Mutating a nanobody against a plant WD-40 repeat protein

The target is a Prp4p-related WD-40 repeat protein from flowering plants (Mesangiospermae), possibly a single domain of it: MKTKYCGVLGVSFSPNKYHLVTGGEDNTCRVWDLRKKKSLYTIPAHSKLISQVKFEPQEGYFLVTASSDMTSKVWSGRDFKPVKTLSGHEAKVNSLDISEDAQYIVTVSHDWTIKLWRGSSNGGEDRMDMD

The starting binder is a nanobody of 124 residues: QVQLVESGGGSVQAGGSLRLSCAASGSISSFNYKAWFRQAPGKGREGVAVIYDRTKYTDAVKGRFTISQDNAKNTLYLQMNSLKPEDTAMYYCAATSEFILLGLLFNAEQYQYWGQGTQVTVSS

Predicted complex (target, then binder):
């Protein structure tokens, strides 16, 4: 598959083996169906380019986008609606990963930090630094 | 204003069954995640079952316990079959609207609201 408009900077397969997501210079995350070779959905995800996208590795229950807008965002893997914004980096977010046991989201940024995100019990900002 | 109240605990012989109920003061369907945890004496609180857009169980109870909810009655349930002495614990209902990473569904820290618990005792 080939996009015709903007550079693609990140790609991730869904665990279901038939879907993938892409993100790039048009600030959108696109969902693709490999069987049909066409885009199924476009998420207007960020205000700046998307440097990385990843599906949750066990079920594709969610996906995460990392952006030059200094945030990462979590999107539902079912209906692609917003779930959470991961704020706290002080510069563009270059890359992310999700642990195989799905206990952490990790992000890395030009602010010279690596952040681990798990959540909290009280609805505050849900992150952990690498203490 | 959210309150969760468990009921249905008690004493039962090994191999028996119990059904726990958790009544919510608000709408149970407004929570994205509802779960049962348990705590045996001298041990930490551990997960049992969770319901969100599907159900998951810890290995210790898989195949024996069933989590369900009834939105009309605003109640979460735990059907416990083939009970073992190892199932003896205080059982807690928990809920949250906050997103949970799938690897943390059984992590008690993720849940905002908790009941006071109901005791389940299984005799050999």
């Amino acid at each position: 598959m080939k996009t015709k408009y903007c550079g693609v900077l990140g790609v991730s397969f869904s665990p279901n083996k038939y879907h993938l997501v892409t993100g790039g210079e048009d600030n959108t995350c696109r969902v693709w169906d490999l069987r049909k070779k066409k885009s199924l959905y476009t998420i207007p995800a960020h205000s700046k380019l998307i440097s990385q996208v990843k599906f949750e590795p066990q079920e594709g229950y969610f996906l995460v986008t990392a952006s030059s807008d200094m945030t990462s965002k979590v999107w539902s893997g079912r209906d692609f609606k917003p779930v959470k914004t991961l704020s706290g980096h002080e510069a563009k977010v270059n890359s992310l990963d999700i642990s195989e046991d799905a206990q952490y989201i990790v992000t890395v940024s030009h602010d010279w930090t690596i952040k681990l995100w798990r959540g909290s019990s009280n609805g505050g900002e849900d992150r952990m630094d690498m203490d | 204003q959210v309150q969760l109240v468990e009921s249905g605990g008690g004493s039962v012989q090994a191999g028996g069954s119990l059904r726990l109920s958790c009544a919510a003061s608000g709408s149970i369907s407004s929570f994205n995640y509802k779960a049962w945890f348990r705590q045996a004496p001298g041990k930490g609180r551990e997960g049992v079952a969770v319901i969100y857009d599907r159900t998951k169980y810890t290995d210790a109870v898989k195949g024996r316990f069933t989590i369900s909810q009834d939105n009309a009655k605003n109640t979460l349930y735990l059907q416990m079959n083939s009970l073992k002495p190892e199932d003896t614990a205080m059982y807690y209902c928990a809920a949250t609207s906050e997103f949970i990473l799938l690897g943390l569904l059984f992590n008690a820290e993720q849940y905002q609201y908790w009941g006071q618990g109901t005791q389940v005792t299984v005799s050999s």

The site combines strand residues of the target, including the hydrophobic Phe62, Val74, Val83 and Ile105, with loops bearing Tyr61 and the charged Glu56, Glu59, Arg78 and Arg118. The nanobody approaches mainly with CDR2 and CDR3. Residues are numbered sequentially along each chain, not by an antibody scheme. All structures and binding effects described here are computed, and none is measured in a laboratory.

The first mutant combines Leu102→Phe and Gly103→Ala in CDR3, and comes out far behind the starting design in the prediction. Leu102 originally rests against the target's Glu56, Glu59 and Tyr61, while Gly103 makes a backbone hydrogen bond with the target's Ala102. The mutant has no reliable pose. A larger ring could crowd the site, and a methyl group could restrict the backbone, but the two effects cannot be separated.

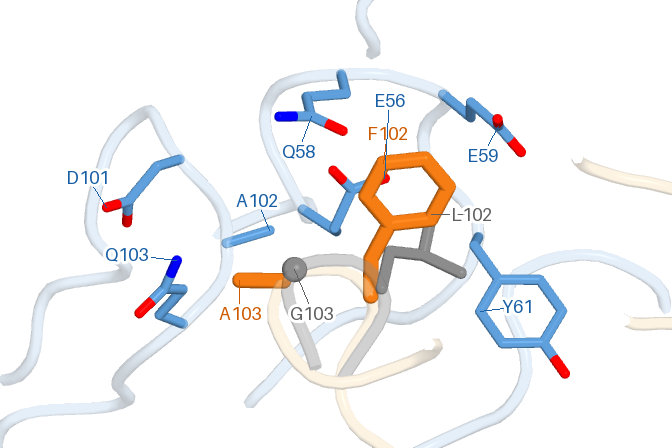
Leu102→Phe and Gly103→Ala laid onto the earlier pose near target Glu56, Glu59, Tyr61 and Ala102, with old side chains gray, new ones orange and target residues blue. Dashes in these pictures mark polar contacts in a single prediction; the description keeps to bonds found in a majority of the models.

Tyr52→Phe, in CDR2, is expected to help and becomes the best design so far. Either ring lies against the target's Tyr61. With the hydroxyl gone, the binder's Arg54 and Phe99 also reach Tyr61, although Asp53 loses its salt bridge to the target's Arg78 and Arg54 no longer packs against the target's Glu59. A less polar ring may let the binder settle more closely around Tyr61.

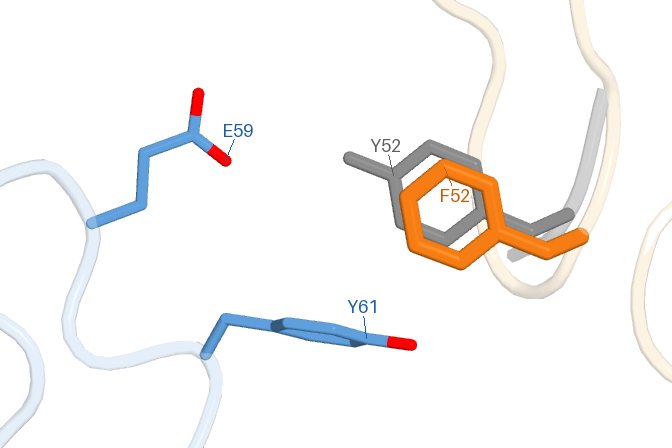
Tyr52→Phe beside target Glu59 and Tyr61.

Asn32→Arg, in CDR1, is inferior by the score and is set aside. Neither side chain holds a lasting contact with the target, so the contacts do not explain the decline.

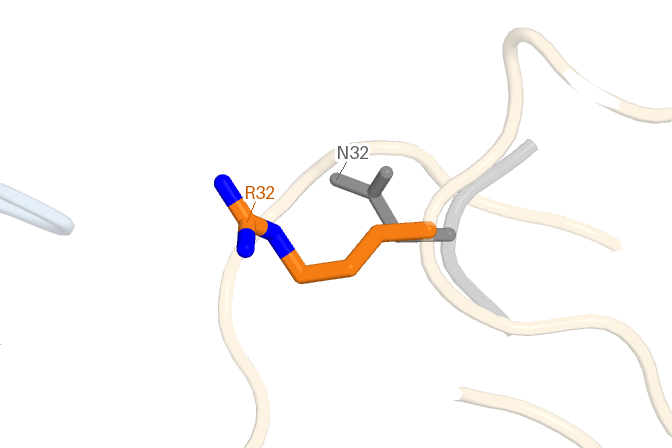
Asn32→Arg, with no target residue near enough to be drawn.

Arg54→Phe, in CDR2, is expected to hurt badly. The arginine forms a salt bridge with the target's Glu59 and leans on its Tyr61, whereas the mutant cannot be placed with confidence. Phenylalanine offers packing surface but no charge, which may suit this spot between the target's Glu59 and Arg78 poorly.

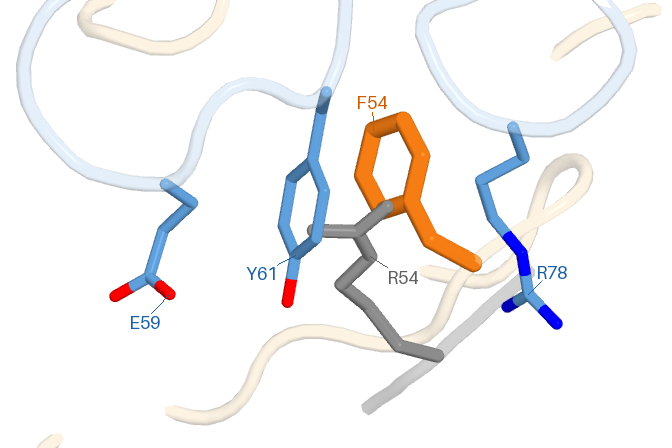
Arg54→Phe among target Glu59, Tyr61 and Arg78.

With Glu98→Asn in CDR3, the prediction falls far behind the best design so far. Glu98 pairs with the target's Lys84 and touches its Ser120. The shorter, neutral asparagine cannot form that salt bridge, a likely reason why no dependable pose emerges.

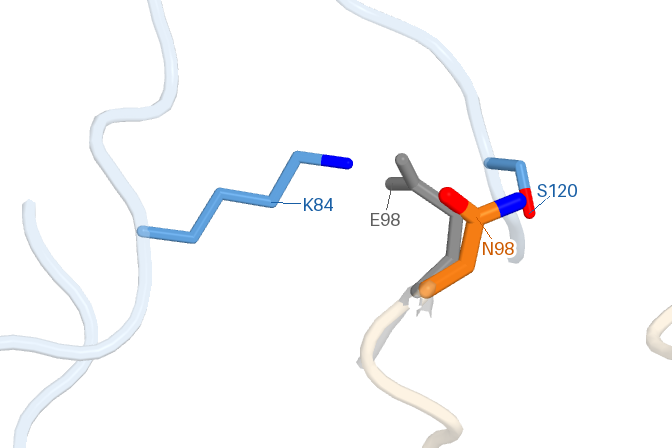
Glu98→Asn laid onto the earlier pose near target Lys84 and Ser120.

Arg54→Asn is greatly inferior by the score, and its binding mode is uncertain. Asparagine can form hydrogen bonds, but it cannot replace the ion pair with the target's Glu59. Polarity alone appears insufficient here.

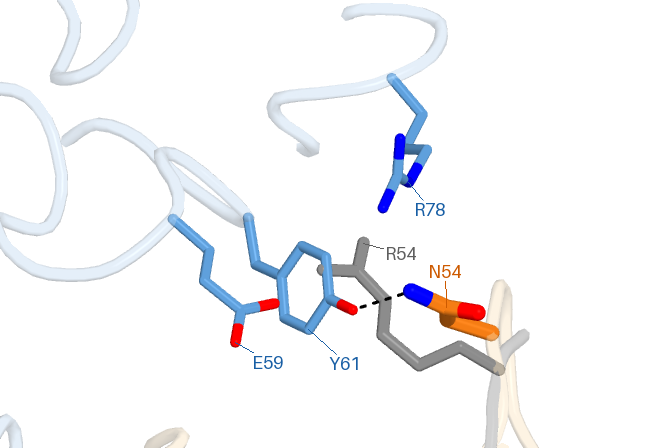
Arg54→Asn near target Glu59, Tyr61 and Arg78.

The next mutant carries Phe52→Gln and Phe99→Tyr, and comes out far behind in the prediction, with no convincing pose. Phe52 covers the target's Tyr61, and Phe99 sits among its Tyr61, Phe62, Val74 and Val83. Both mutations bring polar groups to largely hydrophobic contacts, so either or both could be responsible.

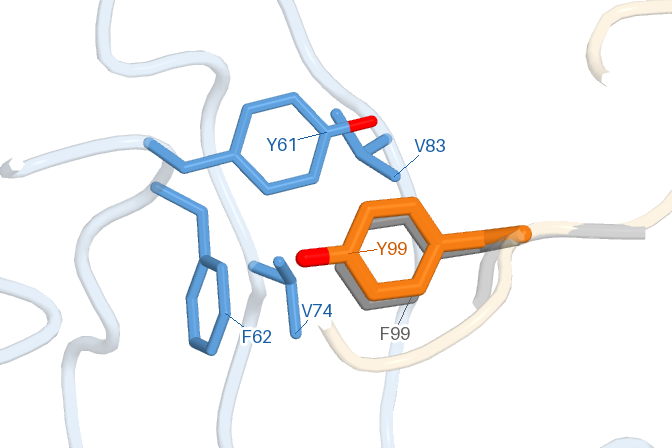
Phe99→Tyr laid onto the earlier pose among target Tyr61, Phe62, Val74 and Val83.

Together, Arg54→Trp and Leu102→Ile are expected to hurt severely. The model no longer settles on a pose. Tryptophan removes the charge that pairs with the target's Glu59, and isoleucine moves a branch closer to the backbone where leucine meets the target's Glu56, Glu59 and Tyr61. Other neutral residues at 54 already fare poorly, so this says little about isoleucine.

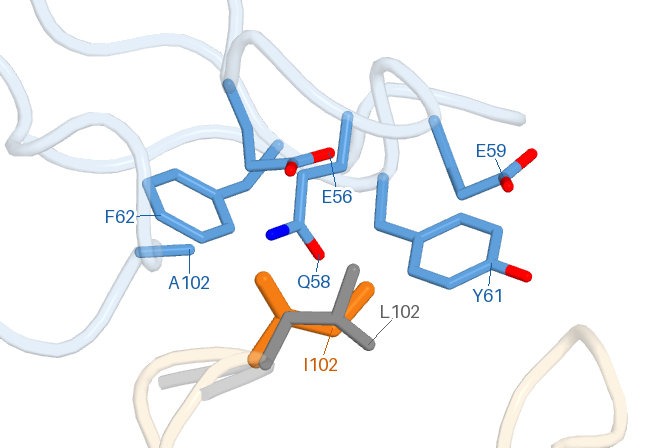
Leu102→Ile near target Glu56, Glu59, Tyr61 and Phe62.

For Leu104→Tyr in CDR3, the score is far inferior. Leucine lies along the target's Gln103 and Arg118, while the tyrosine mutant yields no trustworthy placement. The longer, rigid ring may not fit where the leucine does.

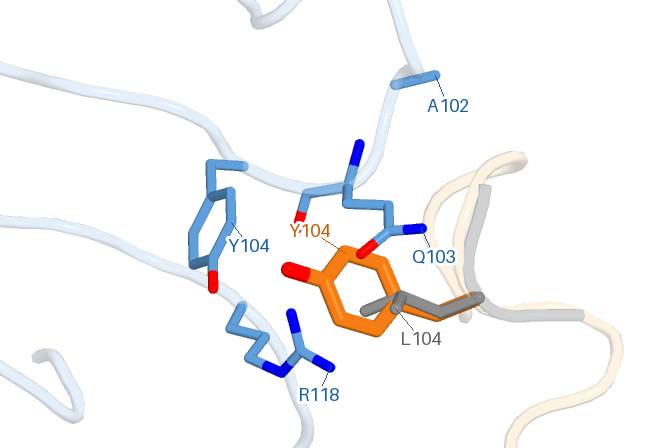
Leu104→Tyr laid onto the earlier pose beside target Gln103 and Arg118.

Leu101→Asn, also in CDR3, lands far behind in the prediction, so the Tyr52→Phe mutant remains the best design so far. Leu101 nestles among the target's Phe62, Gln103, Tyr104, Ile105 and Arg118. An amide there would probably shed water without finding enough hydrogen-bond partners, and the mutant's pose is unresolved.

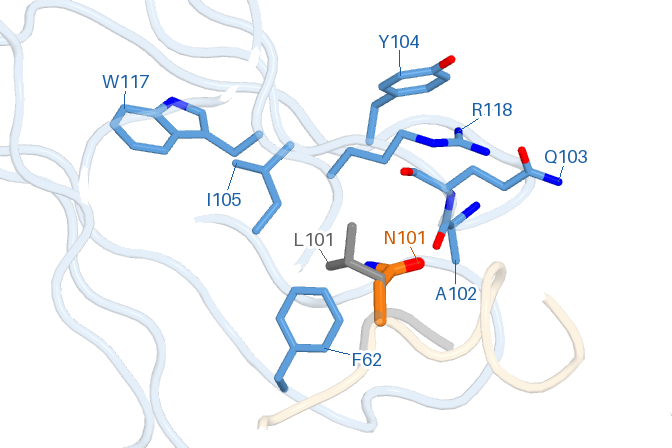
Leu101→Asn laid onto the earlier pose among target Phe62, Gln103, Tyr104, Ile105 and Arg118.

Asn32→Arg paired with Leu102→Ser comes out ahead in the prediction, and both mutations are carried forward. Arg32 now touches the target's Val83. Ser102 gives up leucine's contact with the target's Glu59 but still meets its Tyr61 and Glu56, adding a hydrogen bond to the latter. A small hydroxyl plausibly suits this acidic loop.

The surrounding contacts shift too. The binder's Asp53 hydrogen-bonds to the target's Ser76 and rests on its Arg78. The binder's Arg54 and Lys56 lose their salt bridges to the target's Glu59, with Arg54 bonding to its backbone instead, and the binder's Tyr33 loses a hydrogen bond to the target's Tyr61. Since Arg32 alone scores lower, the serine seems to matter, but whether it would suffice by itself is untested.

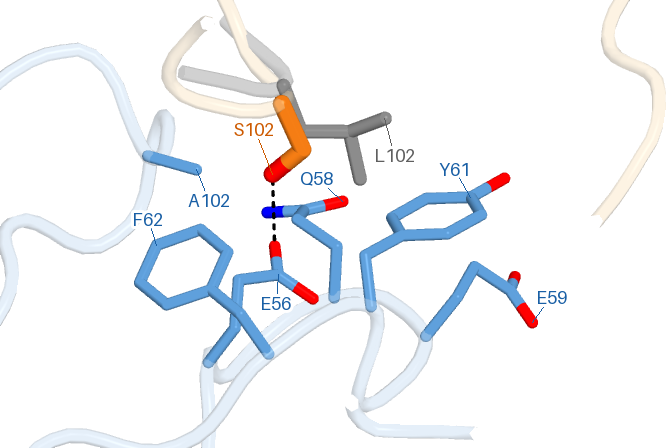
Leu102→Ser near target Glu56, Glu59 and Tyr61.

Glu109→Val, in CDR3, leaves the score about level and is not kept. The glutamate has no persistent target contact and the valine only grazes the target's Ser121, suggesting a position at the margin of the interface.

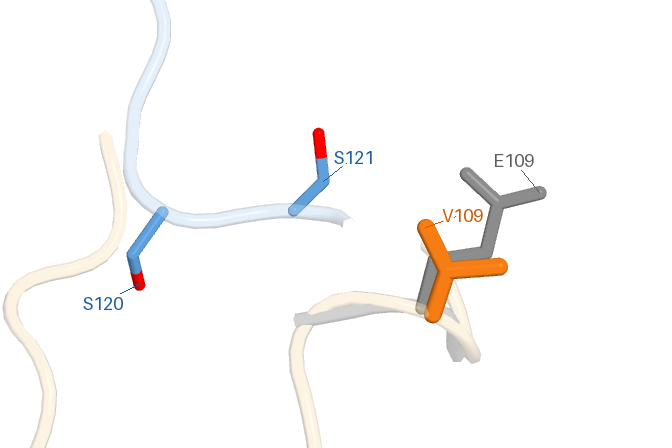
Glu109→Val near target Ser120 and Ser121.

Arg54→Asp is superior by the score and becomes the best design so far. By this stage, Arg54 hydrogen-bonds to the backbone of the target's Glu59 and Gly60 but has no salt bridge. Aspartate gives up those bonds, keeps the contact with the target's Tyr61, and both packs and forms a salt bridge with its Arg78. The binder's Asp53 loses a backbone hydrogen bond to Arg78. Position 54 seems to benefit from an ion pair, which reversing the charge restores with a different partner.

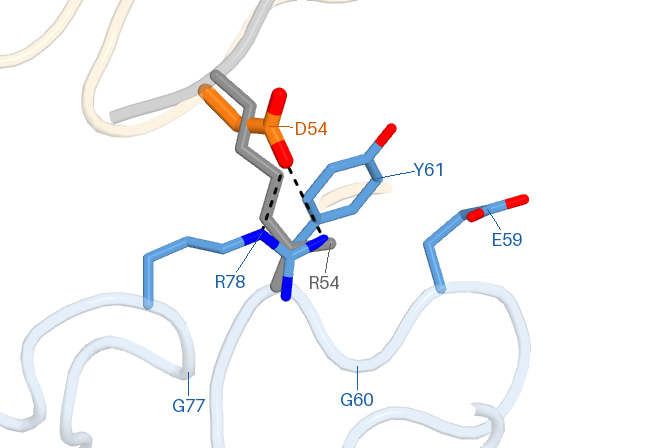
Arg54→Asp among target Glu59, Gly60, Tyr61 and Arg78.

Asp54→Glu is expected to hurt, and aspartate stays. Glutamate retains the salt bridge with the target's Arg78 and the contact with its Tyr61, but no longer packs against Arg78. The binder's Asp53 also ceases to lie near the target's like-charged Asp79, apparently without enough benefit to compensate. The extra methylene may loosen the fit.

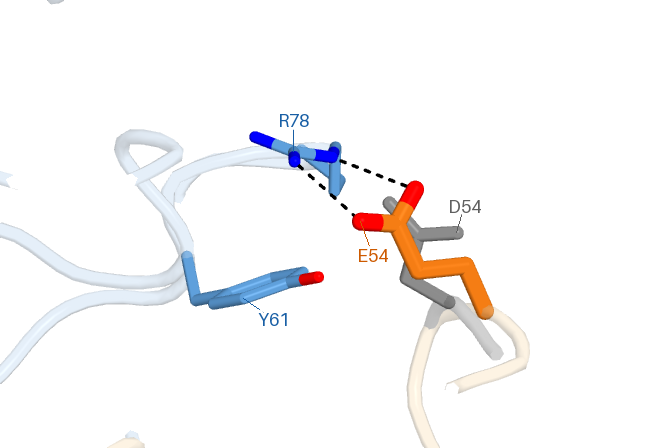
Asp54→Glu beside target Tyr61 and Arg78.

Asp53→Asn, in CDR2, finishes far behind in the prediction and is dropped. Asp53 hydrogen-bonds to the target's Ser76 and rests on its Arg78, close to its Asp79. Neutralizing it should ease repulsion from Asp79, yet no credible pose remains. The carboxylate may be worth more as a hydrogen-bond acceptor near a positive charge than it costs in repulsion.

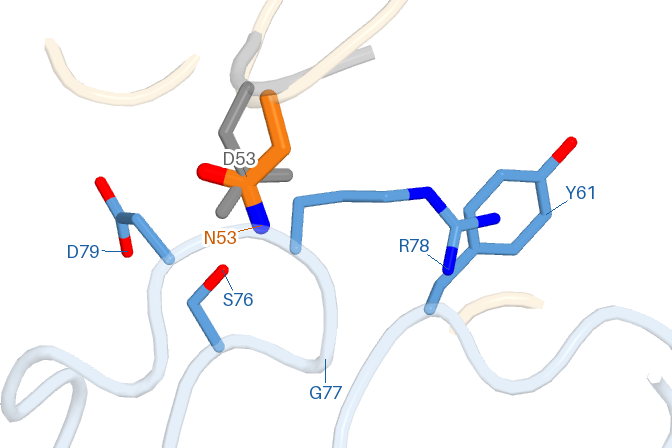
Asp53→Asn laid onto the earlier pose near target Ser76, Arg78 and Asp79.

The best design overall carries Asn32→Arg, Tyr52→Phe, Arg54→Asp and Leu102→Ser. It comes out far ahead of the start in the prediction, with a confidently modelled interface in which Arg32 also hydrogen-bonds to the backbone of the target's Pro82.

Its sequence is: QVQLVESGGGSVQAGGSLRLSCAASGSISSFRYKAWFRQAPGKGREGVAVIFDDTKYTDAVKGRFTISQDNAKNTLYLQMNSLKPEDTAMYYCAATSEFILSGLLFNAEQYQYWGQGTQVTVSS

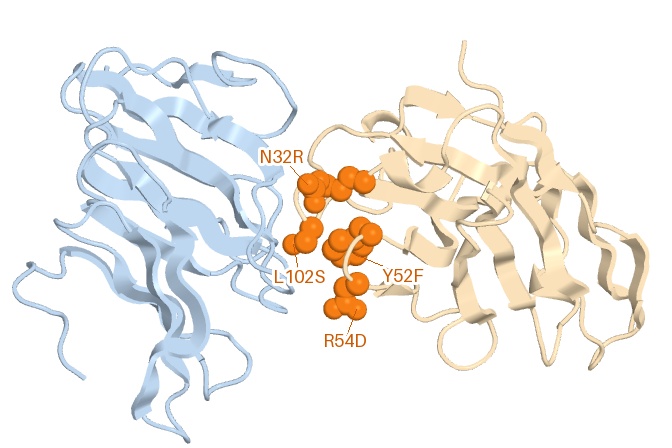
The final complex, with the target pale blue, the binder pale orange and side chains that differ from the start as orange spheres.

Against this target, the predictions favor a hydrophobic center with well-matched polar contacts around it. The binder's Phe99 covers the target's Phe62, Val74 and Val83, and Leu101 meets its Phe62, Tyr104 and Ile105. The binder's Phe52 lies on the target's Tyr61, and Leu104 on its Gln103 and Arg118. At the edges, the predictions favor short acidic side chains at binder positions 53 and 54 facing the target's Arg78, and glutamate at 98 facing its Lys84. Serine at 102, bonding to the target's Glu56, is favored together with Arg32, while Gly103 supplies a backbone bond to the target's Ala102.

The changes predicted to weaken binding, and so to avoid, are neutral replacements at binder positions 53, 54 and 98, a longer acid at 54, a polar amide at 101 and a bulky ring at 104. Added polarity at 52 and 99, and added bulk at 102 and 103, are disfavored as pairs, with each mutation's share unknown.